# Designing a minibinder for an Escherichia coli fimbria/pilus periplasmic chaperone

Target chaperone: MSLSNIILLLVFCSFSIKAEDNFKGVYIVPTLIEFKDSRKAYIIVYNNTENDYILKQKIIHGDNYASSNLPFFVNPPIRLIKKGDNVTIGIIYLHDNYEMIRKNKYYLSVSFIPKVTSNKSHDNLSVPIVLTQEIPISFVAK

Starting binder: MPAPRIDVTPDGRIFYVDGDERIELRIVPDGDYARLIDAATGEPLAQPFREVRRASDPNRFLLPPTDEGQRFVLTLLR

Predicted complex (target, then binder):
């Protein structure tokens, strides 16, 4: 059964190749939010990790995380993303003209907050870190 | 496909990821700034994440923008 052994080796090598995925981690596509013909835009958040996260997202102006009354709506503002899943986030621009966007720097701020489970050990001495990815927003002239 | 990025585990380990590269990082505070260094070698990272700014919040660290304008922010939960 030498042919069967060769087939098993090929299948094993294929599994090894697939285990080395360039998309490991959390990431967002696209890396630039463009409003062209529509006041609506979408991004996709990927969770290619072994961990669940709570996503919290909002629009910020420059580096100001206390920004309020910005001309955007984000849907949803908070969402669970399970390991291996992806989530679509919608952004709507609320004004009739683009002057504020053209003069200002806005970002979609997406925070990956670690989800605490009932199995968490009290002996864990590490400091949790929230990763925030900030995606620039632009308008594309026609 | 994916640009260079930062990945963080729930236990607070930080990684630089770029294609086949995966480098564990440590943040070293330096006044109003910080540096991201390779945790194993102590060497600073090359661009784009070489220098990290501290925000007014002492638990927040701002990485410089990527070539595509994306930014990464690390916030310590204390």
């Amino acid at each position: 059964m030498s042919l069967s052994n060769i087939i098993l080796l090929l299948v094993f090598c294929s599994f090894s190749i697939k285990a080395e995925d360039n998309f490991k981690g959390v990431y967002i596509v696209p890396t630039l939010i463009e409003f062209k013909d529509s006041r609506k835009a979408y991004i996709i958040v990927y969770n290619n990790t072994e961990n669940d996260y709570i996503l919290k997202q909002k629009i910020i102006h420059g580096d100001n995380y206390a920004s309020s009354n910005l001309p955007f709506f984000v849907n949803p503002p908070i969402r669970l993303i399970k390991k291996g899943d992806n989530v679509t986030i919608g952004i709507i621009y609320l004004h009739d003209n683009y002057e504020m966007i053209r003069k200002n720097k806005y970002y979609l701020s997406v925070s990956f907050i670690p989800k605490v489970t009932s199995n968490k050990s009290h002996d864990n001495l590490s400091v949790p870190i929230v990763l925030t990815q900030e995606i620039p927003i632009s308008f594309v002239a026609k | 496909m994916p640009a260079p990025r930062i990945d963080v585990t729930p236990d607070g380990r930080i990684f630089y990821v770029d294609g086949d590269e995966r480098i564990e990082l440590r943040i070293v505070p330096d006044g109003d700034y910080a540096r991201l260094i390779d945790a194993a070698t102590g060497e600073p990272l090359a661009q784009p994440f070489r220098e990290v700014r501290r925000a007014s919040d002492p638990n927040r660290f701002l990485l410089p923008p990527t070539d595509e304008g994306q930014r990464f922010v690390l916030t310590l939960l204390r």

All structures and outcomes here are computational predictions, judged at the interface rather than measured.

## 1. R5Y, D11R and R71L

What do R5Y, D11R and R71L do to the starting design, our first reference? Predicted affinity falls sharply. No reliable complex emerges, so no mutation can be singled out. One suspect is the loss of binder Arg71, whose positive charge pairs with the target's Asp63 and Glu134.

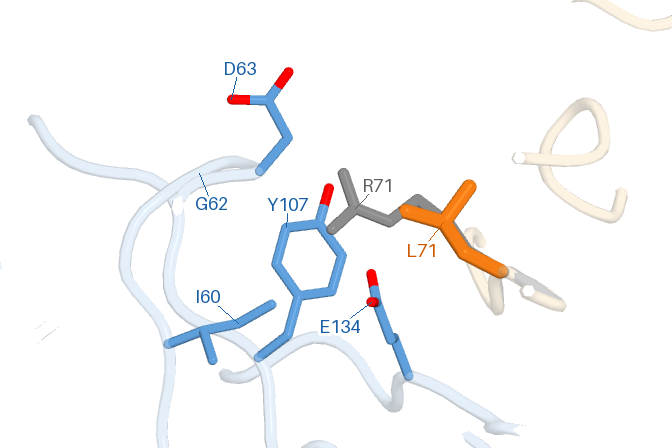
R71L near target Asp63, Tyr107 and Glu134, with the old side chain gray, the new one orange and target residues blue. Throughout, dashed lines are the polar contacts of just the one model drawn; some don't hold up in repeat predictions, and the text doesn't count them.

## 2. R5H, G69P and F72Y

How do R5H, G69P and F72Y fare? Together they are predicted to be harmful. Binder Pro69 gains contact with target Thr31, Leu32 and Pro136, but the pose shifts. Binder Gln70 loses its hydrogen bond to target Gln133, and binder Arg71 its salt bridge to target Asp63.

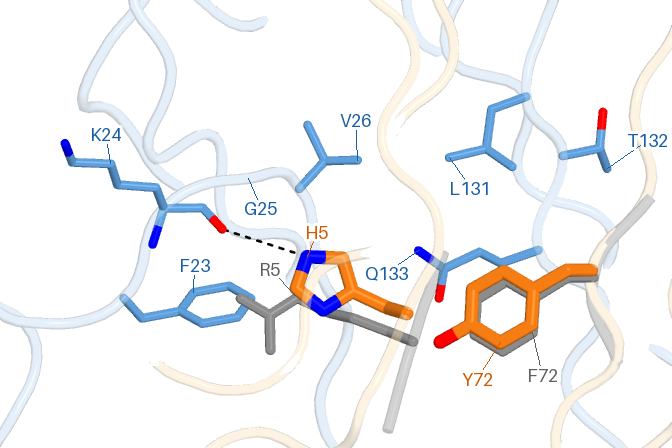
R5H and F72Y with target Lys24, Leu131 and Gln133.

## 3. R60M and Q70H

Do R60M and Q70H matter? They are predicted to be harmless, and the reference stays. Binder Met60 lies against target Tyr65 as arginine did, suggesting that this contact needs no charge. Binder His70 trades the hydrogen bond to target Gln133 for packing against Thr31 and Ile135.

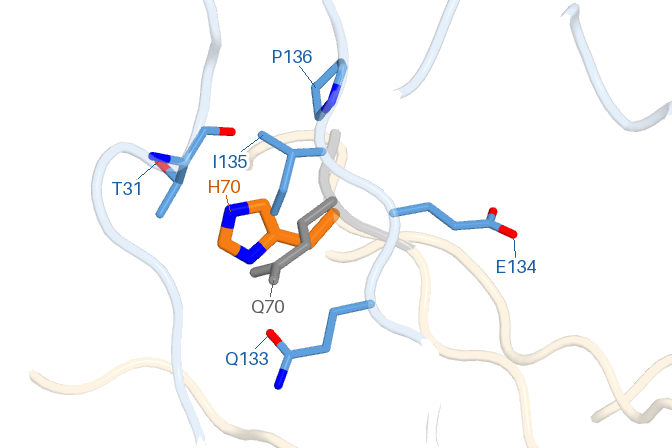
Q70H with target Thr31, Gln133 and Ile135.

## 4. E68Q, G69P and Q70N

What if one loop receives E68Q, G69P and Q70N? This design is expected to be a weaker binder. All three new side chains reach target Thr31, and binder Asn70 still hydrogen-bonds to target Gln133, so these contacts do not explain the decline.

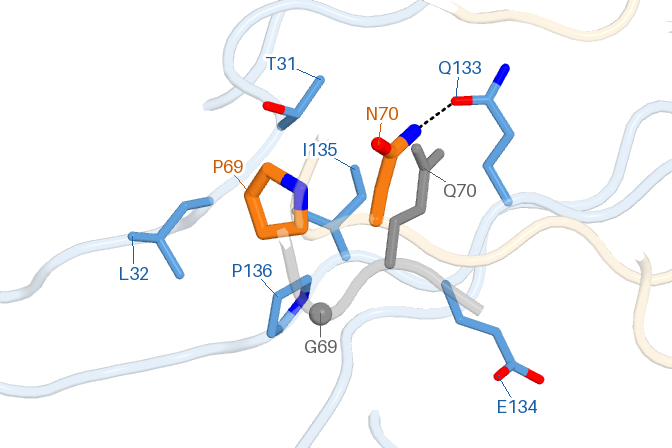
Q70N and G69P with target Thr31, Gln133 and Pro136.

## 5. M1F, R71M and L74Y

Where do M1F, R71M and L74Y lead? The result is far inferior by the score. The binder finds no dependable placement. Methionine cannot form Arg71's salt bridges, and tyrosine may fit poorly where binder Leu74 meets target Ile129, but neither explanation is tested alone.

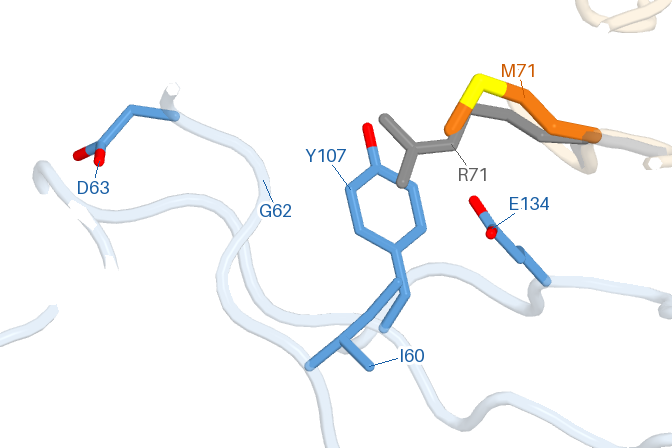
R71M with target Asp63, Tyr107 and Glu134.

## 6. G69P and Q70N

What about G69P and Q70N without E68Q? Predicted affinity falls. Binder Asn70 hydrogen-bonds to target Gln133 and the backbone of Thr31, while binder Pro69 only grazes the target. Proline may restrict a loop that needs glycine's freedom.

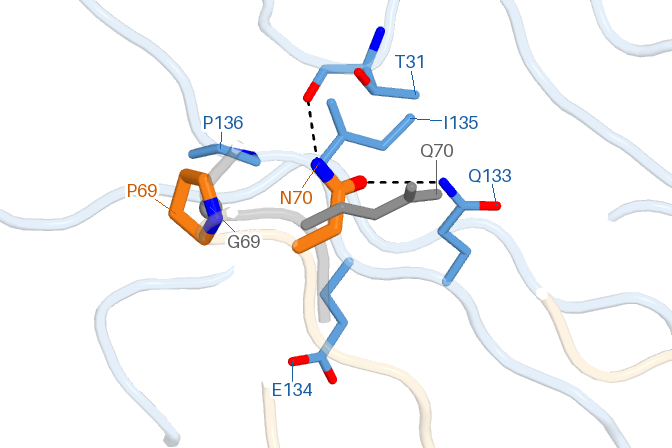
Q70N and G69P with target Thr31, Gln133 and Ile135.

## 7. R5Q, V8A and P10F

How do R5Q, V8A and P10F compare with the reference? They are predicted to be harmful. Binder Ala8 keeps the backbone hydrogen bond to target Tyr53 but loses valine's packing against Ile129 and Leu131. Binder Gln5 leaves the target's Lys24 backbone for Tyr27, and binder Phe10 leaves target Asn51 for Pro114 and Val116. The new packing apparently cannot repay the losses.

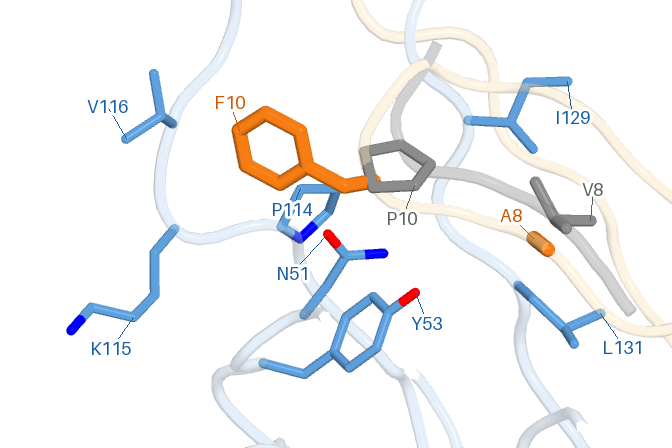
P10F and V8A with target Pro114, Ile129 and Leu131.

## 8. R5H, Q70N and F72Y

What happens when R5H, Q70N and F72Y meet? Predicted affinity rises, and this becomes the reference. Binder His5 packs against target Tyr27, and binder Asn70 adds a hydrogen bond to the target's Thr31 backbone. Binder Tyr72, now bearing a hydroxyl, hydrogen-bonds to target Gln133. Each mutation has already appeared in a losing design alongside G69P, casting suspicion on the proline.

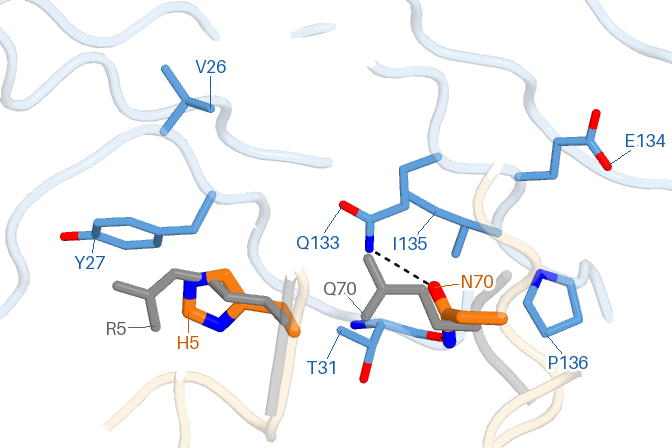
Q70N and R5H with target Tyr27, Thr31 and Gln133.

## 9. A55L, T66L and G69P

What do A55L, T66L and G69P bring? The variant is inferior by the score. Binder Leu55 reaches target Tyr65 and binder Pro69 meets target Pro136, while binder Leu66 makes no lasting contact. Added packing again fails to help, consistent with a conformational cost for proline.

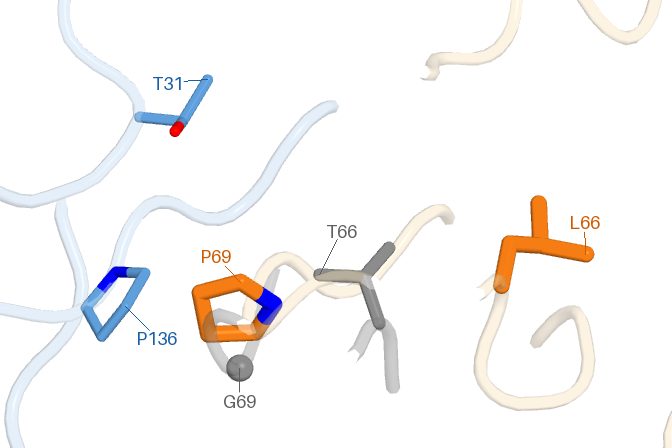
G69P and T66L with target Thr31 and Pro136.

## 10. A3P, L76N and R78E

What follows from A3P, L76N and R78E? The design is expected to be a weaker binder. Binder Pro3 gains packing against target Val29 and Thr31, and binder Glu78 against target Val127. However, polar Asn76 gives up leucine's hold on target Val127 and Ile129, and binder Ile14 also loses Ile129. Thinner hydrophobic cover there is a plausible cause.

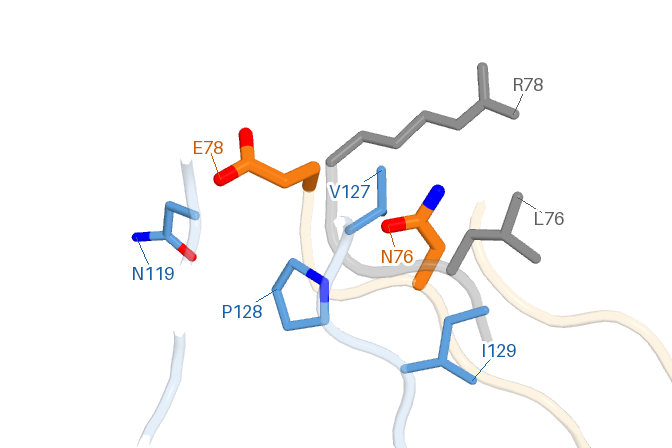
L76N and R78E with target Val127, Pro128 and Ile129.

## 11. P10A, I14V and L74V

How does the binder respond to P10A, I14V and L74V? Predicted affinity falls steeply. All three side chains shrink: binder Ala10 scarcely reaches target Asn51 and Tyr53, and binder Val14 scarcely reaches target Ile129, though binder Val74 still packs there. Contacts with target Phe23 and Tyr27 also vanish, suggesting a widely loosened fit.

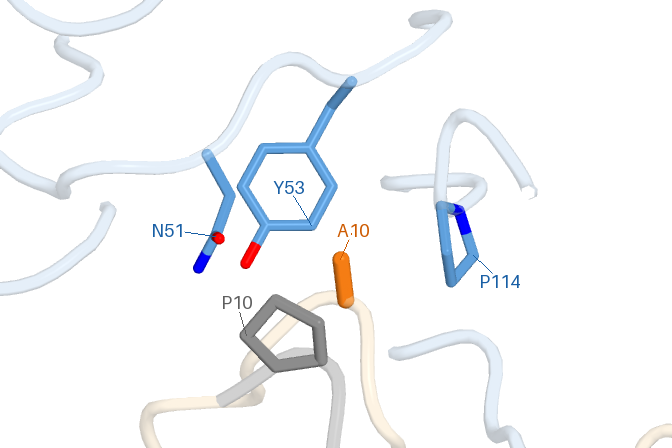
P10A with target Asn51, Tyr53 and Pro114.

## 12. Y33R and G69P

And Y33R with G69P? The pair is predicted to be very harmful. Binder Pro69 rests on target Pro136, and binder position 33 has no stable target contact before or after, so the contacts leave this unexplained. Arginine might disturb the binder's own fold, adding to any cost of proline.

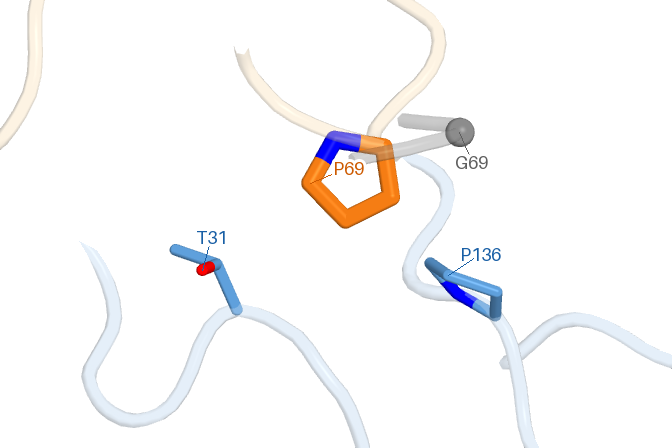
G69P with target Thr31 and Pro136.

## 13. T66L and E68Q

What comes of pairing T66L with E68Q? The design is superior by the score and becomes the reference. Binder residue 68, now neutral, exchanges its hydrogen bond to target Thr31 for packing against Leu32, while binder Asp67 takes over bonding to Thr31. Binder Leu66 has no persistent target contact. The loop may simply sit better, though neither mutation can claim sole credit.

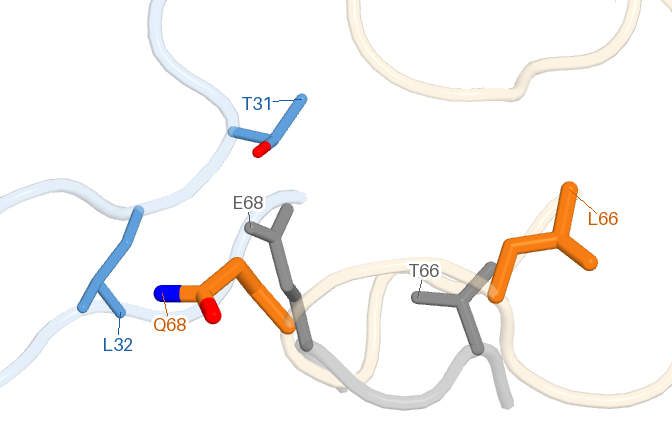
E68Q and T66L with target Thr31 and Leu32.

## 14. N59D, P64E and N70T

What is the effect of N59D, P64E and N70T? This is expected to be a stronger binder, and all three carry forward. Binder Thr70 makes a backbone-to-backbone hydrogen bond with target Thr31 and packs against Thr31 and Gln133; threonine's liking for extended backbones may help. Binder Asp59 and Glu64 make no steady target contact but could act indirectly. Elsewhere, binder His5 and Arg22 gain hydrogen bonds to the target's backbone, while some packing on target Phe23 and Leu131 disappears.

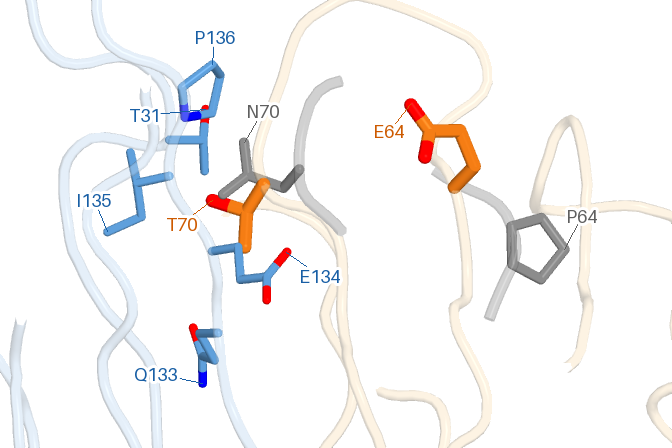
N70T and P64E with target Thr31 and Gln133.

## 15. R71L and L74I

How do R71L and L74I perform? Predicted affinity falls a long way. Binder Leu71 keeps the backbone pairing with target Glu134 but loses the salt bridges to Asp63 and Glu134 and the hydrogen bonds to Gly62 and Tyr107. Binder Ile74 loses target Leu131. Every replacement of Arg71 accompanies a large drop, implicating its charged tip, although it never changes alone.

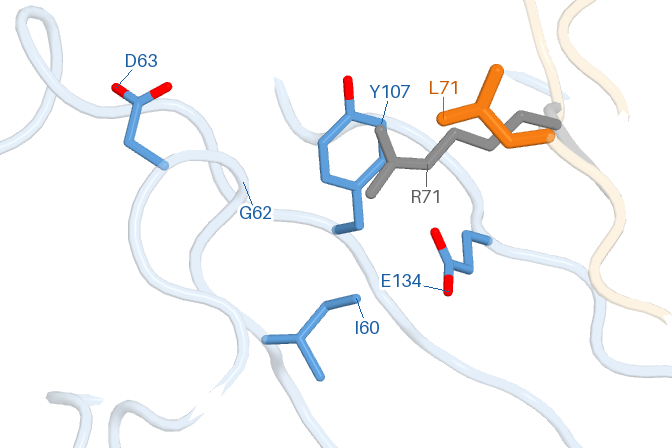
R71L with target Gly62, Asp63, Tyr107 and Glu134.

## 16. R22W, L62I and Y72F

Do R22W, L62I and Y72F make a difference? Predicted affinity is about level, so the reference stands. Binder Trp22 swaps arginine's contacts with target Phe23 for packing against Lys24 and Gly25, and binder Ile62 remains marginal. Binder Phe72 loses target Leu131 but keeps Gln133, suggesting that the hydroxyl is dispensable here.

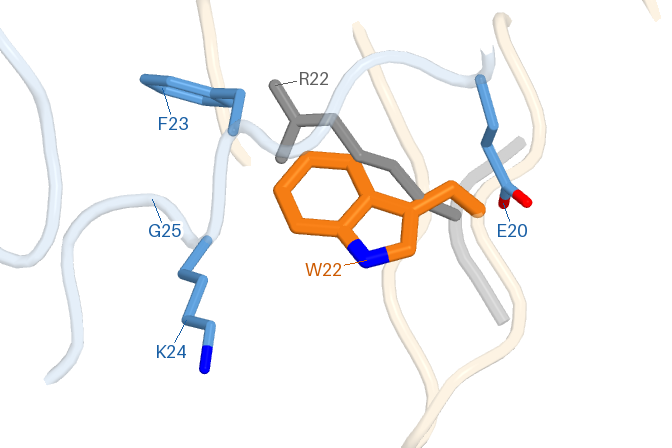
R22W with target Phe23, Lys24 and Gly25.

## What the predictions favor

The best design comes from step 14 and is expected to be a much stronger binder than the start. It carries R5H, N59D, P64E, T66L, E68Q, Q70T and F72Y.

Final binder: MPAPHIDVTPDGRIFYVDGDERIELRIVPDGDYARLIDAATGEPLAQPFREVRRASDPDRFLLEPLDQGTRYVLTLLR

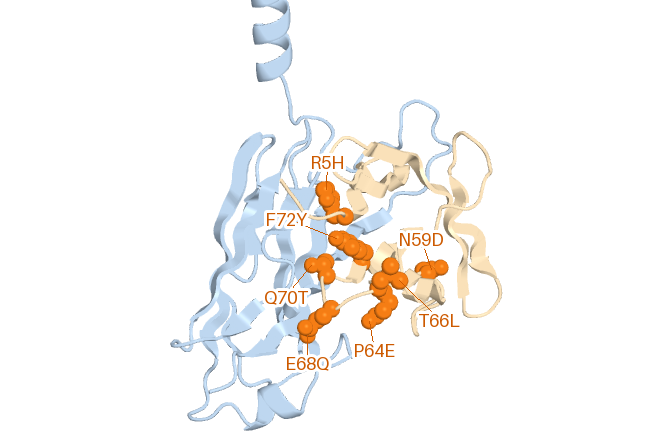
The final complex, with the target pale blue, the binder pale orange and side chains that differ from the start as orange spheres.

The predictions favor a binder strand whose residues 71, 73, 75 and 77 pair through the backbone with target Glu134, Thr132, Val130 and Pro128. They favor arginine at binder position 71, facing the target's acidic Asp63 and Glu134, and hydrophobic bulk from binder Val8, Ile14 and Leu74 over target Ile129 and Leu131.

Around this core, the favored binder places an aromatic ring at 72 against target Gln133, Thr70 and Gln68 beside target Thr31 and Leu32, and His5 near target Lys24 and Tyr27. Binder positions 22 and 60 appear more tolerant.

Although mutations are only ever tested in groups, the predictions argue against removing the binder's Arg71, putting proline in place of its Gly69 or arginine in place of its Tyr33, and shrinking or making polar the side chains that cover target Ile129.